The target was the tyrosine-protein phosphatase yvh1 isoform X1 of Copidosoma floridanum, possibly represented here by a single domain.

Target sequence: MHGYVYIHITQIKCKRCRSLLFTEEASPPLDSHGQLIKAGERSTKCNSDVPEECLFLAEENMPDWVQEVVDRENWIKGKLYCPLCHARIGSFDFVSTKKCNCGEYVPPPIRITYSKVDSPHR

Its site consisted mostly of loops, offering nonpolar side chains, acidic groups and exposed backbone to a helical minibinder of 78 residues.

Starting binder: DDEEELKEEYLEAMKLARTREQYRIARELWQLYLQAKNFNKAQIEKILKQLRKQAGDDEGFFYAFNELEEALKRIINQ

The binder's first helix rested on target Trp75, Phe94 and Val95, while its second ran from target Gln67 and Trp75 past Phe94, Pro109 and Thr97 to Val106 and Glu104. All structures and binding outcomes described here were computed rather than measured. Each candidate was made from, and compared with, the best design so far, termed the parent sequence.

## Candidate 1: R20G and Y23R

For the R20G and Y23R variant, predicted affinity declined. In the binder's second helix, Arg20 had lain against target Gln67 and Tyr23 against target Trp75. The variant could not be placed reliably, so its contacts were unknown. Glycine removes a side chain and tends to destabilize helices, but either change could have been responsible.

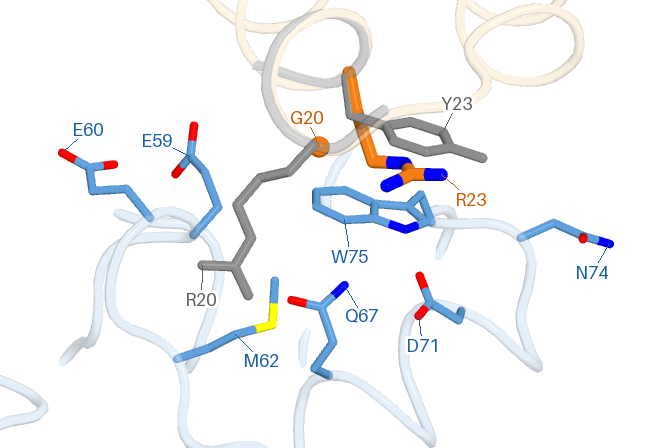
R20G and Y23R overlaid on the earlier pose near target Gln67 and Trp75, with old side chains gray, new ones orange and target residues blue. Only one of the repeated predictions is pictured each time, with dashes for its possible hydrogen bonds; the text goes by what most predictions agree on, which may be fewer bonds.

## Candidate 2: Q35N and N38H

The binder bearing Q35N and N38H was predicted to outperform the parent sequence. In the second helix, Gln35 had only grazed the target, whereas Asn35 hydrogen-bonded to the backbone of target Val106. His38 kept its predecessor's bond to the target Glu104 backbone and added packing against Glu104 and Tyr105, as suits a polar ring. Binder Lys37 also reached Glu104. Both changes were carried forward.

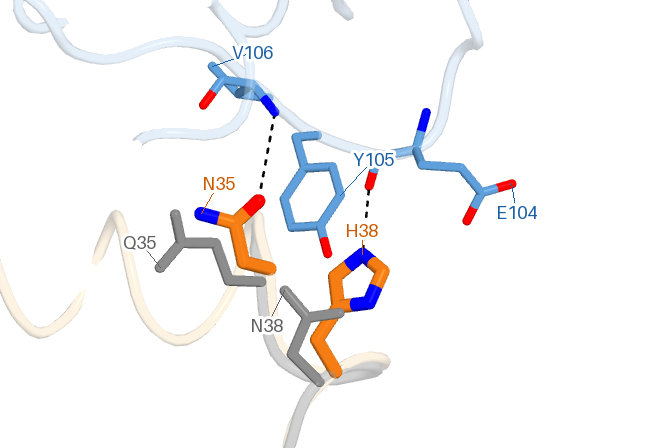
Q35N and N38H beside target Glu104, Tyr105 and Val106, with the old binder overlaid on the new pose.

## Candidate 3: K7R

K7R was judged likely to be detrimental to binding. Either side chain at this first-helix position leaned on target Val95, but elsewhere binder Glu3 lost a hydrogen bond to target Thr97, and binder Leu34 its packing on that residue. The cost may therefore have been indirect.

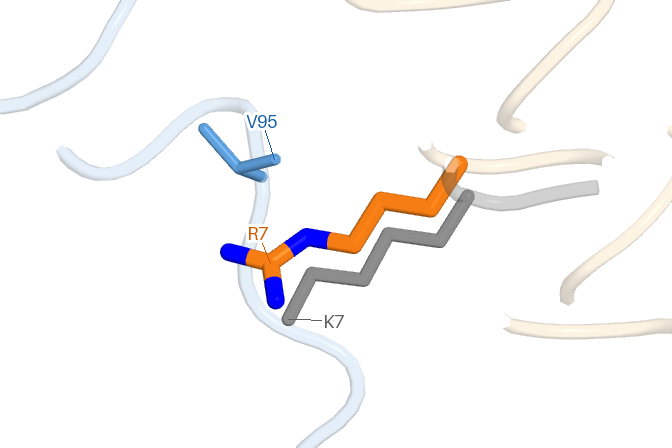
K7R beside target Val95.

## Candidate 4: K7I and Y10D

K7I with Y10D appeared highly detrimental to predicted binding. Binder Lys7 and Tyr10 had both touched target Val95, and Tyr10 had hydrogen-bonded to the target Phe94 backbone. No dependable pose emerged for the variant. A short, charged aspartate would be a poor substitute for a ring on this nonpolar surface, although its effect was not isolated.

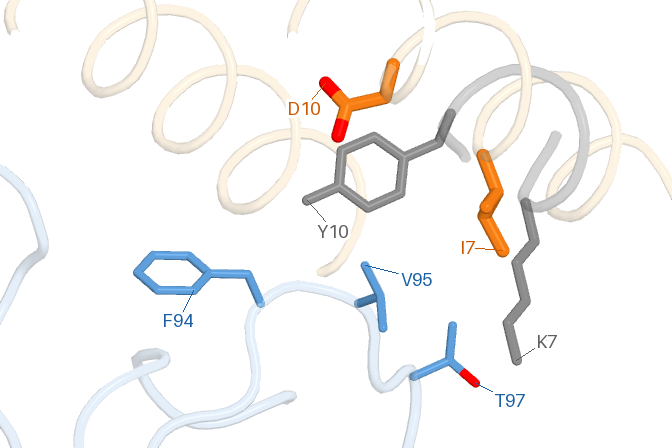
K7I and Y10D near target Phe94, Val95 and Thr97.

## Candidate 5: R27F

With R27F, modelled binding improved greatly. Arg27, in the second helix, had contacted target Glu59, Phe94 and Pro109, forming a salt bridge with the first and a hydrogen bond to the backbone of the second. Phe27 gave up both polar interactions but packed against all three residues. An aromatic ring presumably suited the phenylalanine and proline better than a charge that is costly to bury. The change entered the parent sequence.

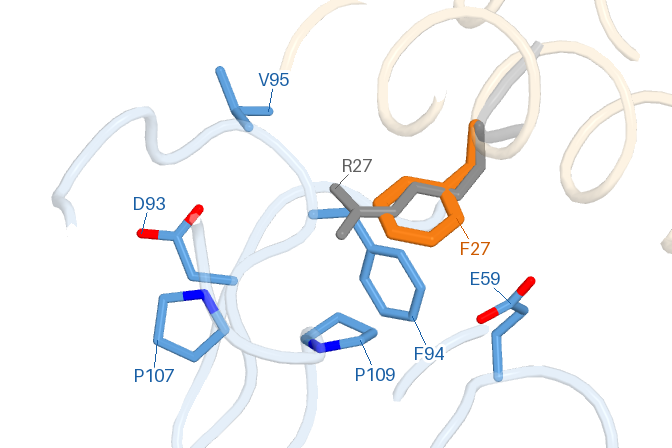
R27F among target Glu59, Phe94 and Pro109.

## Candidate 6: Y23W and W30K

In our computational screen, Y23W with W30K was predicted to weaken binding severely. Binder Trp23 still met target Trp75 and reached Asp71, but lacked the tyrosine's hydrogen bond to Asn74. Binder Trp30 had covered target Thr97, whereas Lys30 touched Val95 and bonded to the backbone of Phe94 and Ser96. Binder Tyr10 lost its own bond to Phe94, and Leu11 left Val95. The new bonds apparently could not offset this disruption.

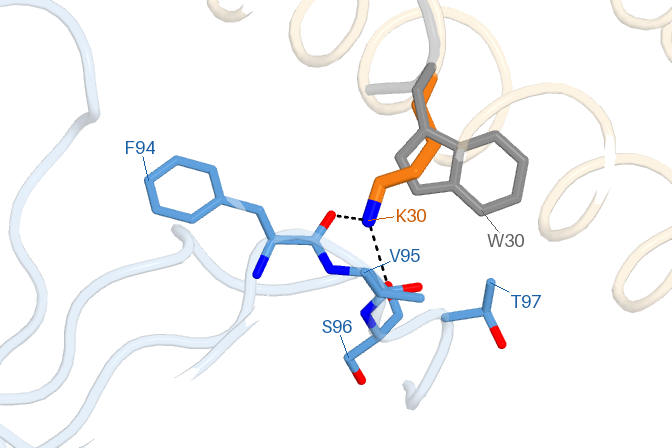
W30K beside target Phe94, Val95, Ser96 and Thr97.

## Candidate 7: E8N

For the E8N variant, predicted affinity held steady. Neither residue at this first-helix position engaged the target consistently, which probably explained why the charge was dispensable. The parent sequence was retained.

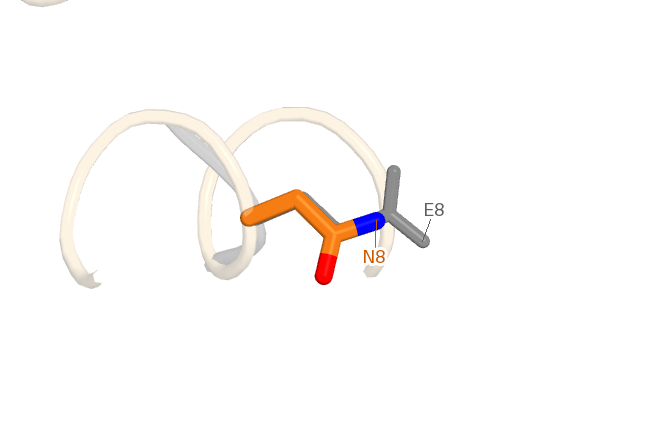
E8N, with no target residue near enough to be drawn.

## Candidate 8: K7I and R24M

The binder bearing K7I and R24M underperformed the parent sequence in the predictions. Binder Ile7 lost the lysine's contact with target Val95. In the second helix, Met24 kept the arginine's contact with target Trp75 and added Glu60. Binder Arg20 moved toward target Gln67 and Trp75, abandoning a salt bridge with Asp71. Either loss could have contributed.

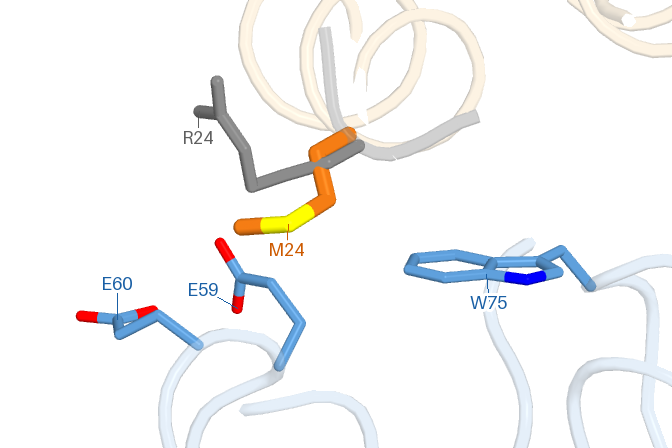
R24M near target Glu59, Glu60 and Trp75.

## Candidate 9: L34T and H38L

L34T with H38L was judged likely to be very harmful to binding. Binder Leu34 had packed on target Thr97 and Val106, while His38 had packed on and hydrogen-bonded to Glu104 and Tyr105. Neither replacement maintained contact, and the binder adopted a different pose. Threonine is shorter and leucine has no polar side-chain group, so the pair plausibly removed an anchor.

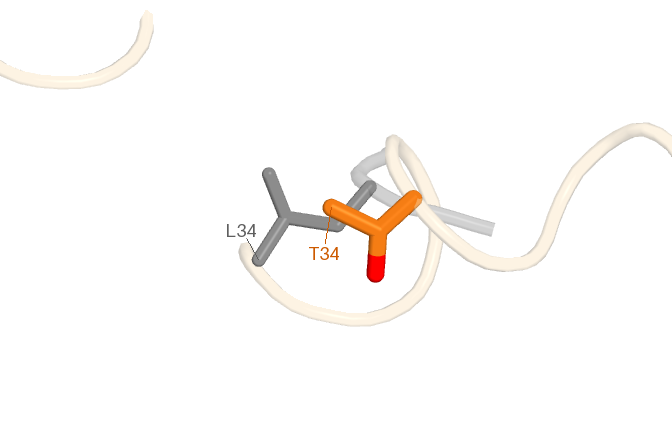
L34T, with the old binder overlaid on the new pose and no target residue near enough to be drawn.

## Candidate 10: Y23K and N35Q

Y23K with N35Q appeared beneficial to predicted binding. Binder Lys23 preserved the tyrosine's hydrogen bond to target Asn74 and its packing on Trp75, as a long chain with a polar tip can. Binder Gln35, the starting residue restored, bonded to the target Val106 backbone just as asparagine had. These similar contacts did not explain the gain. Both changes were kept.

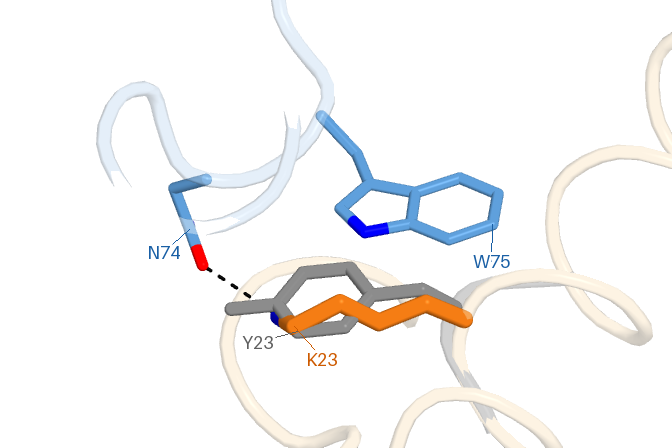
Y23K beside target Asn74 and Trp75.

## Candidate 11: K7R and Q35N

With K7R and Q35N, modelled binding held. Binder Arg7 only brushed target Val95 and Thr97. Binder Asn35 kept the bond to target Val106 and added contact with Tyr105, while Arg24 reached target Glu59 and Glu60. The earlier penalty of K7R was thus either offset or dependent on context.

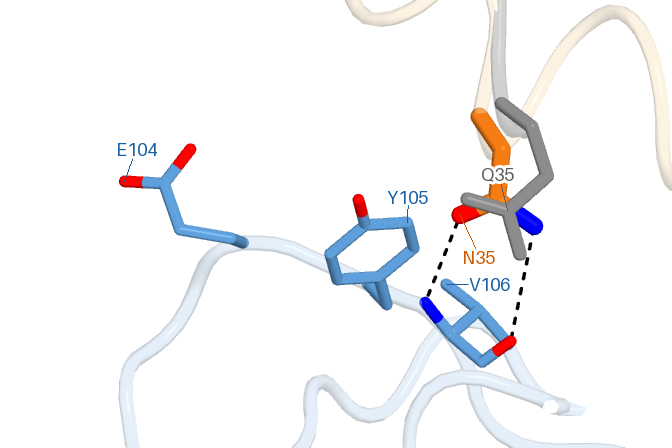
Q35N beside target Glu104, Tyr105 and Val106.

## Candidate 12: Q31R

Q31R was predicted to leave binding essentially unchanged. Gln31, in the second helix, had no persistent contact in the parent sequence, whereas Arg31 formed a salt bridge with target Glu59. Such pairs often yield little, because both charges must shed water.

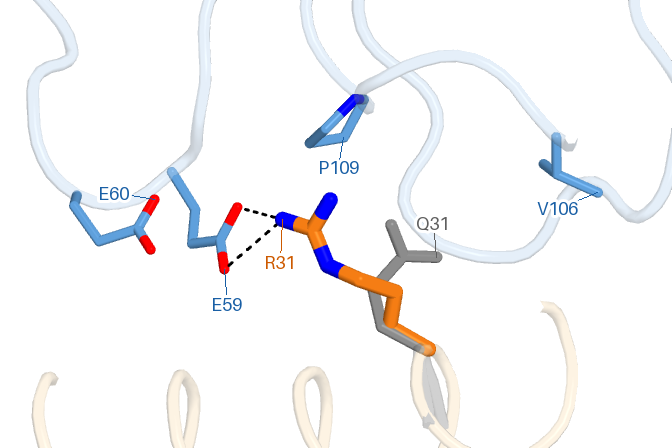
Q31R near target Glu59, Glu60, Val106 and Pro109.

## Candidate 13: Q35N

For the Q35N variant, predicted affinity stayed level. Both amides bonded to the target Val106 backbone, and binder Arg24 again reached target Glu59 and Glu60. This equivalence pointed to Y23K as the source of the gain in candidate 10 and, less directly, to N38H in candidate 2.

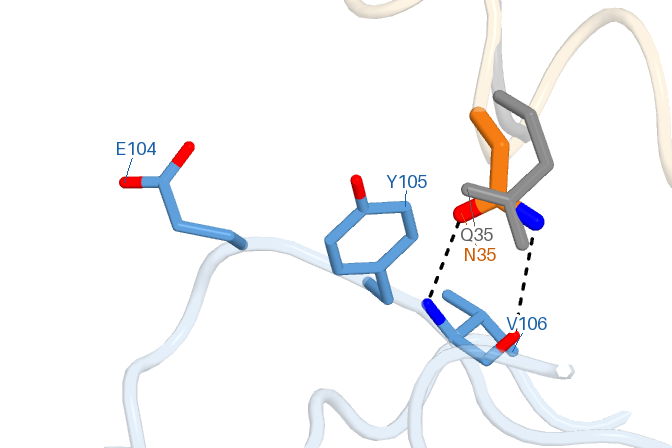
Q35N next to target Glu104, Tyr105 and Val106.

## Candidate 14: E28R and A42G

The binder bearing E28R and A42G was predicted to perform like the parent sequence. Glu28, in the second helix, had sat near the like charges of target Glu59 and Glu60, and Arg28 instead formed a salt bridge with Glu59. Position 42, in the third helix, had no lasting target contact with either residue.

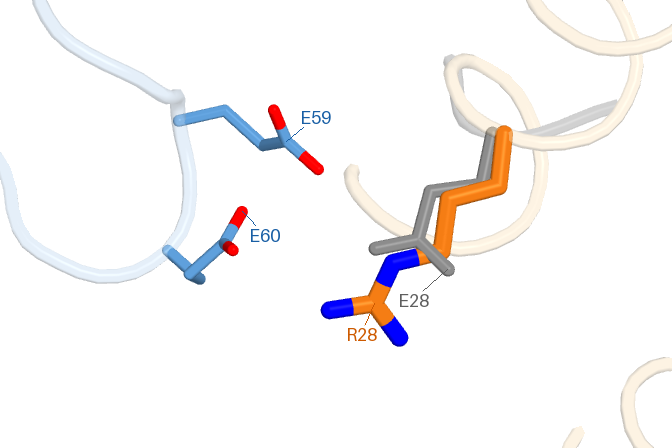
E28R facing target Glu59 and Glu60.

## Candidate 15: E28R

E28R alone was judged likely to be neutral for binding. Binder Arg28 now paired with both target Glu59 and Glu60, and binder Arg24 hydrogen-bonded to target Gln67. Turning repulsion into attraction brought no clear advantage, perhaps because water screened these charges.

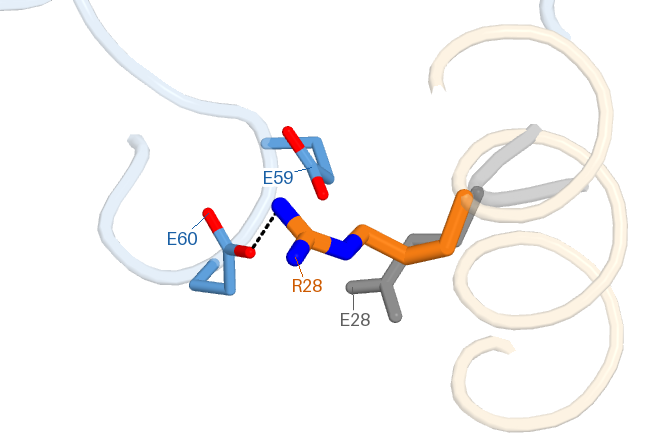
E28R opposite target Glu59 and Glu60.

## Candidate 16: A42G

A42G appeared inconsequential for predicted binding. Neither residue made steady contact with the target, and the results of candidates 14 and 15 were consistent with this position being a bystander.

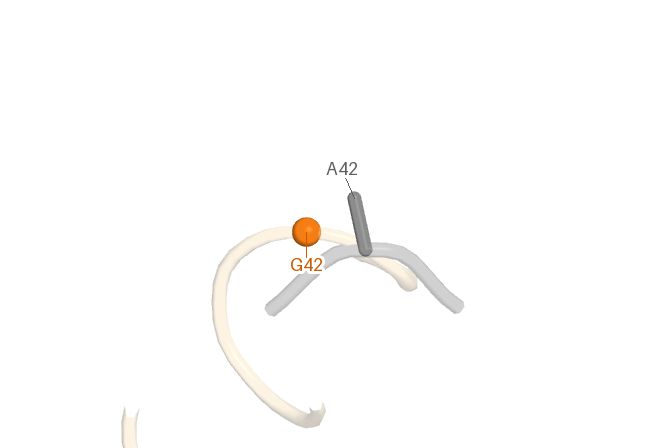
A42G, with no target residue near enough to be drawn.

## Candidate 17: E3P and E28Y

With E3P and E28Y, modelled binding worsened. Binder Pro3 touched target Thr97 as glutamate had, while binder Tyr28 packed on and hydrogen-bonded to target Glu59. The contacts did not account for the decline. Proline may have perturbed the start of the first helix, but neither change was tested alone.

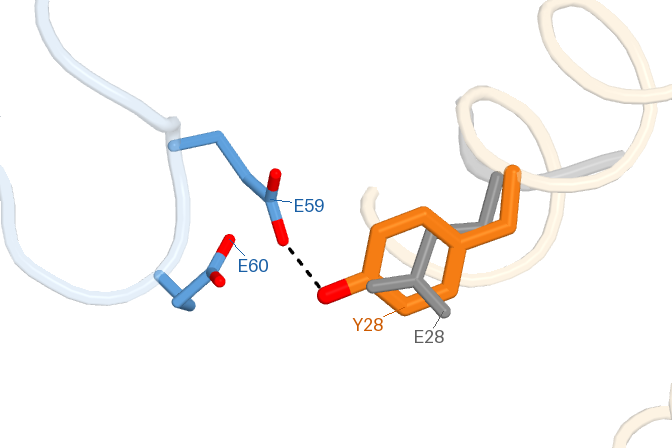
E28Y beside target Glu59 and Glu60.

## The resulting binder and the target's preferences

The best design was candidate 10, which differed from the start by Y23K, R27F and N38H. It was predicted to bind far better, with a confidently modelled interface.

Final binder: DDEEELKEEYLEAMKLARTREQKRIAFELWQLYLQAKHFNKAQIEKILKQLRKQAGDDEGFFYAFNELEEALKRIINQ

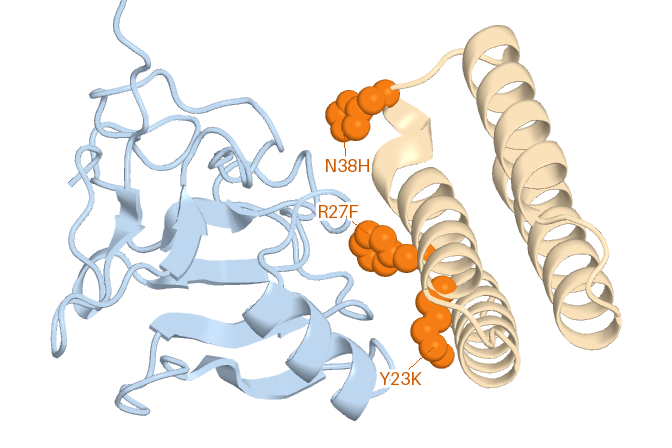
The final complex, with the target pale blue, the binder pale orange and side chains that differ from the start shown as orange spheres.

The predictions most clearly favored an aromatic ring at binder position 27, against target Phe94 and Pro109. They also favored lysine at 23, spanning target Asn74 and Trp75, and probably histidine at 38, against target Glu104 and Tyr105. Either amide at 35 served the target Val106 backbone. Binder Tyr10, Trp30 and Leu34 supplied large hydrophobic side chains along target Phe94, Val95, Thr97 and Val106, and seemed worth preserving, as did binder Lys7, Arg20 and Arg24, although most of this evidence came from paired changes.

The predictions disfavored candidates that put short or charged residues in place of those hydrophobic side chains. Additional salt bridges to target Glu59 and Glu60 brought no expected benefit, and binder positions 8 and 42 tolerated the changes tried. Overall, the models favored close packing on the target's nonpolar loop residues, flanked by hydrogen bonds, over additional charge pairing.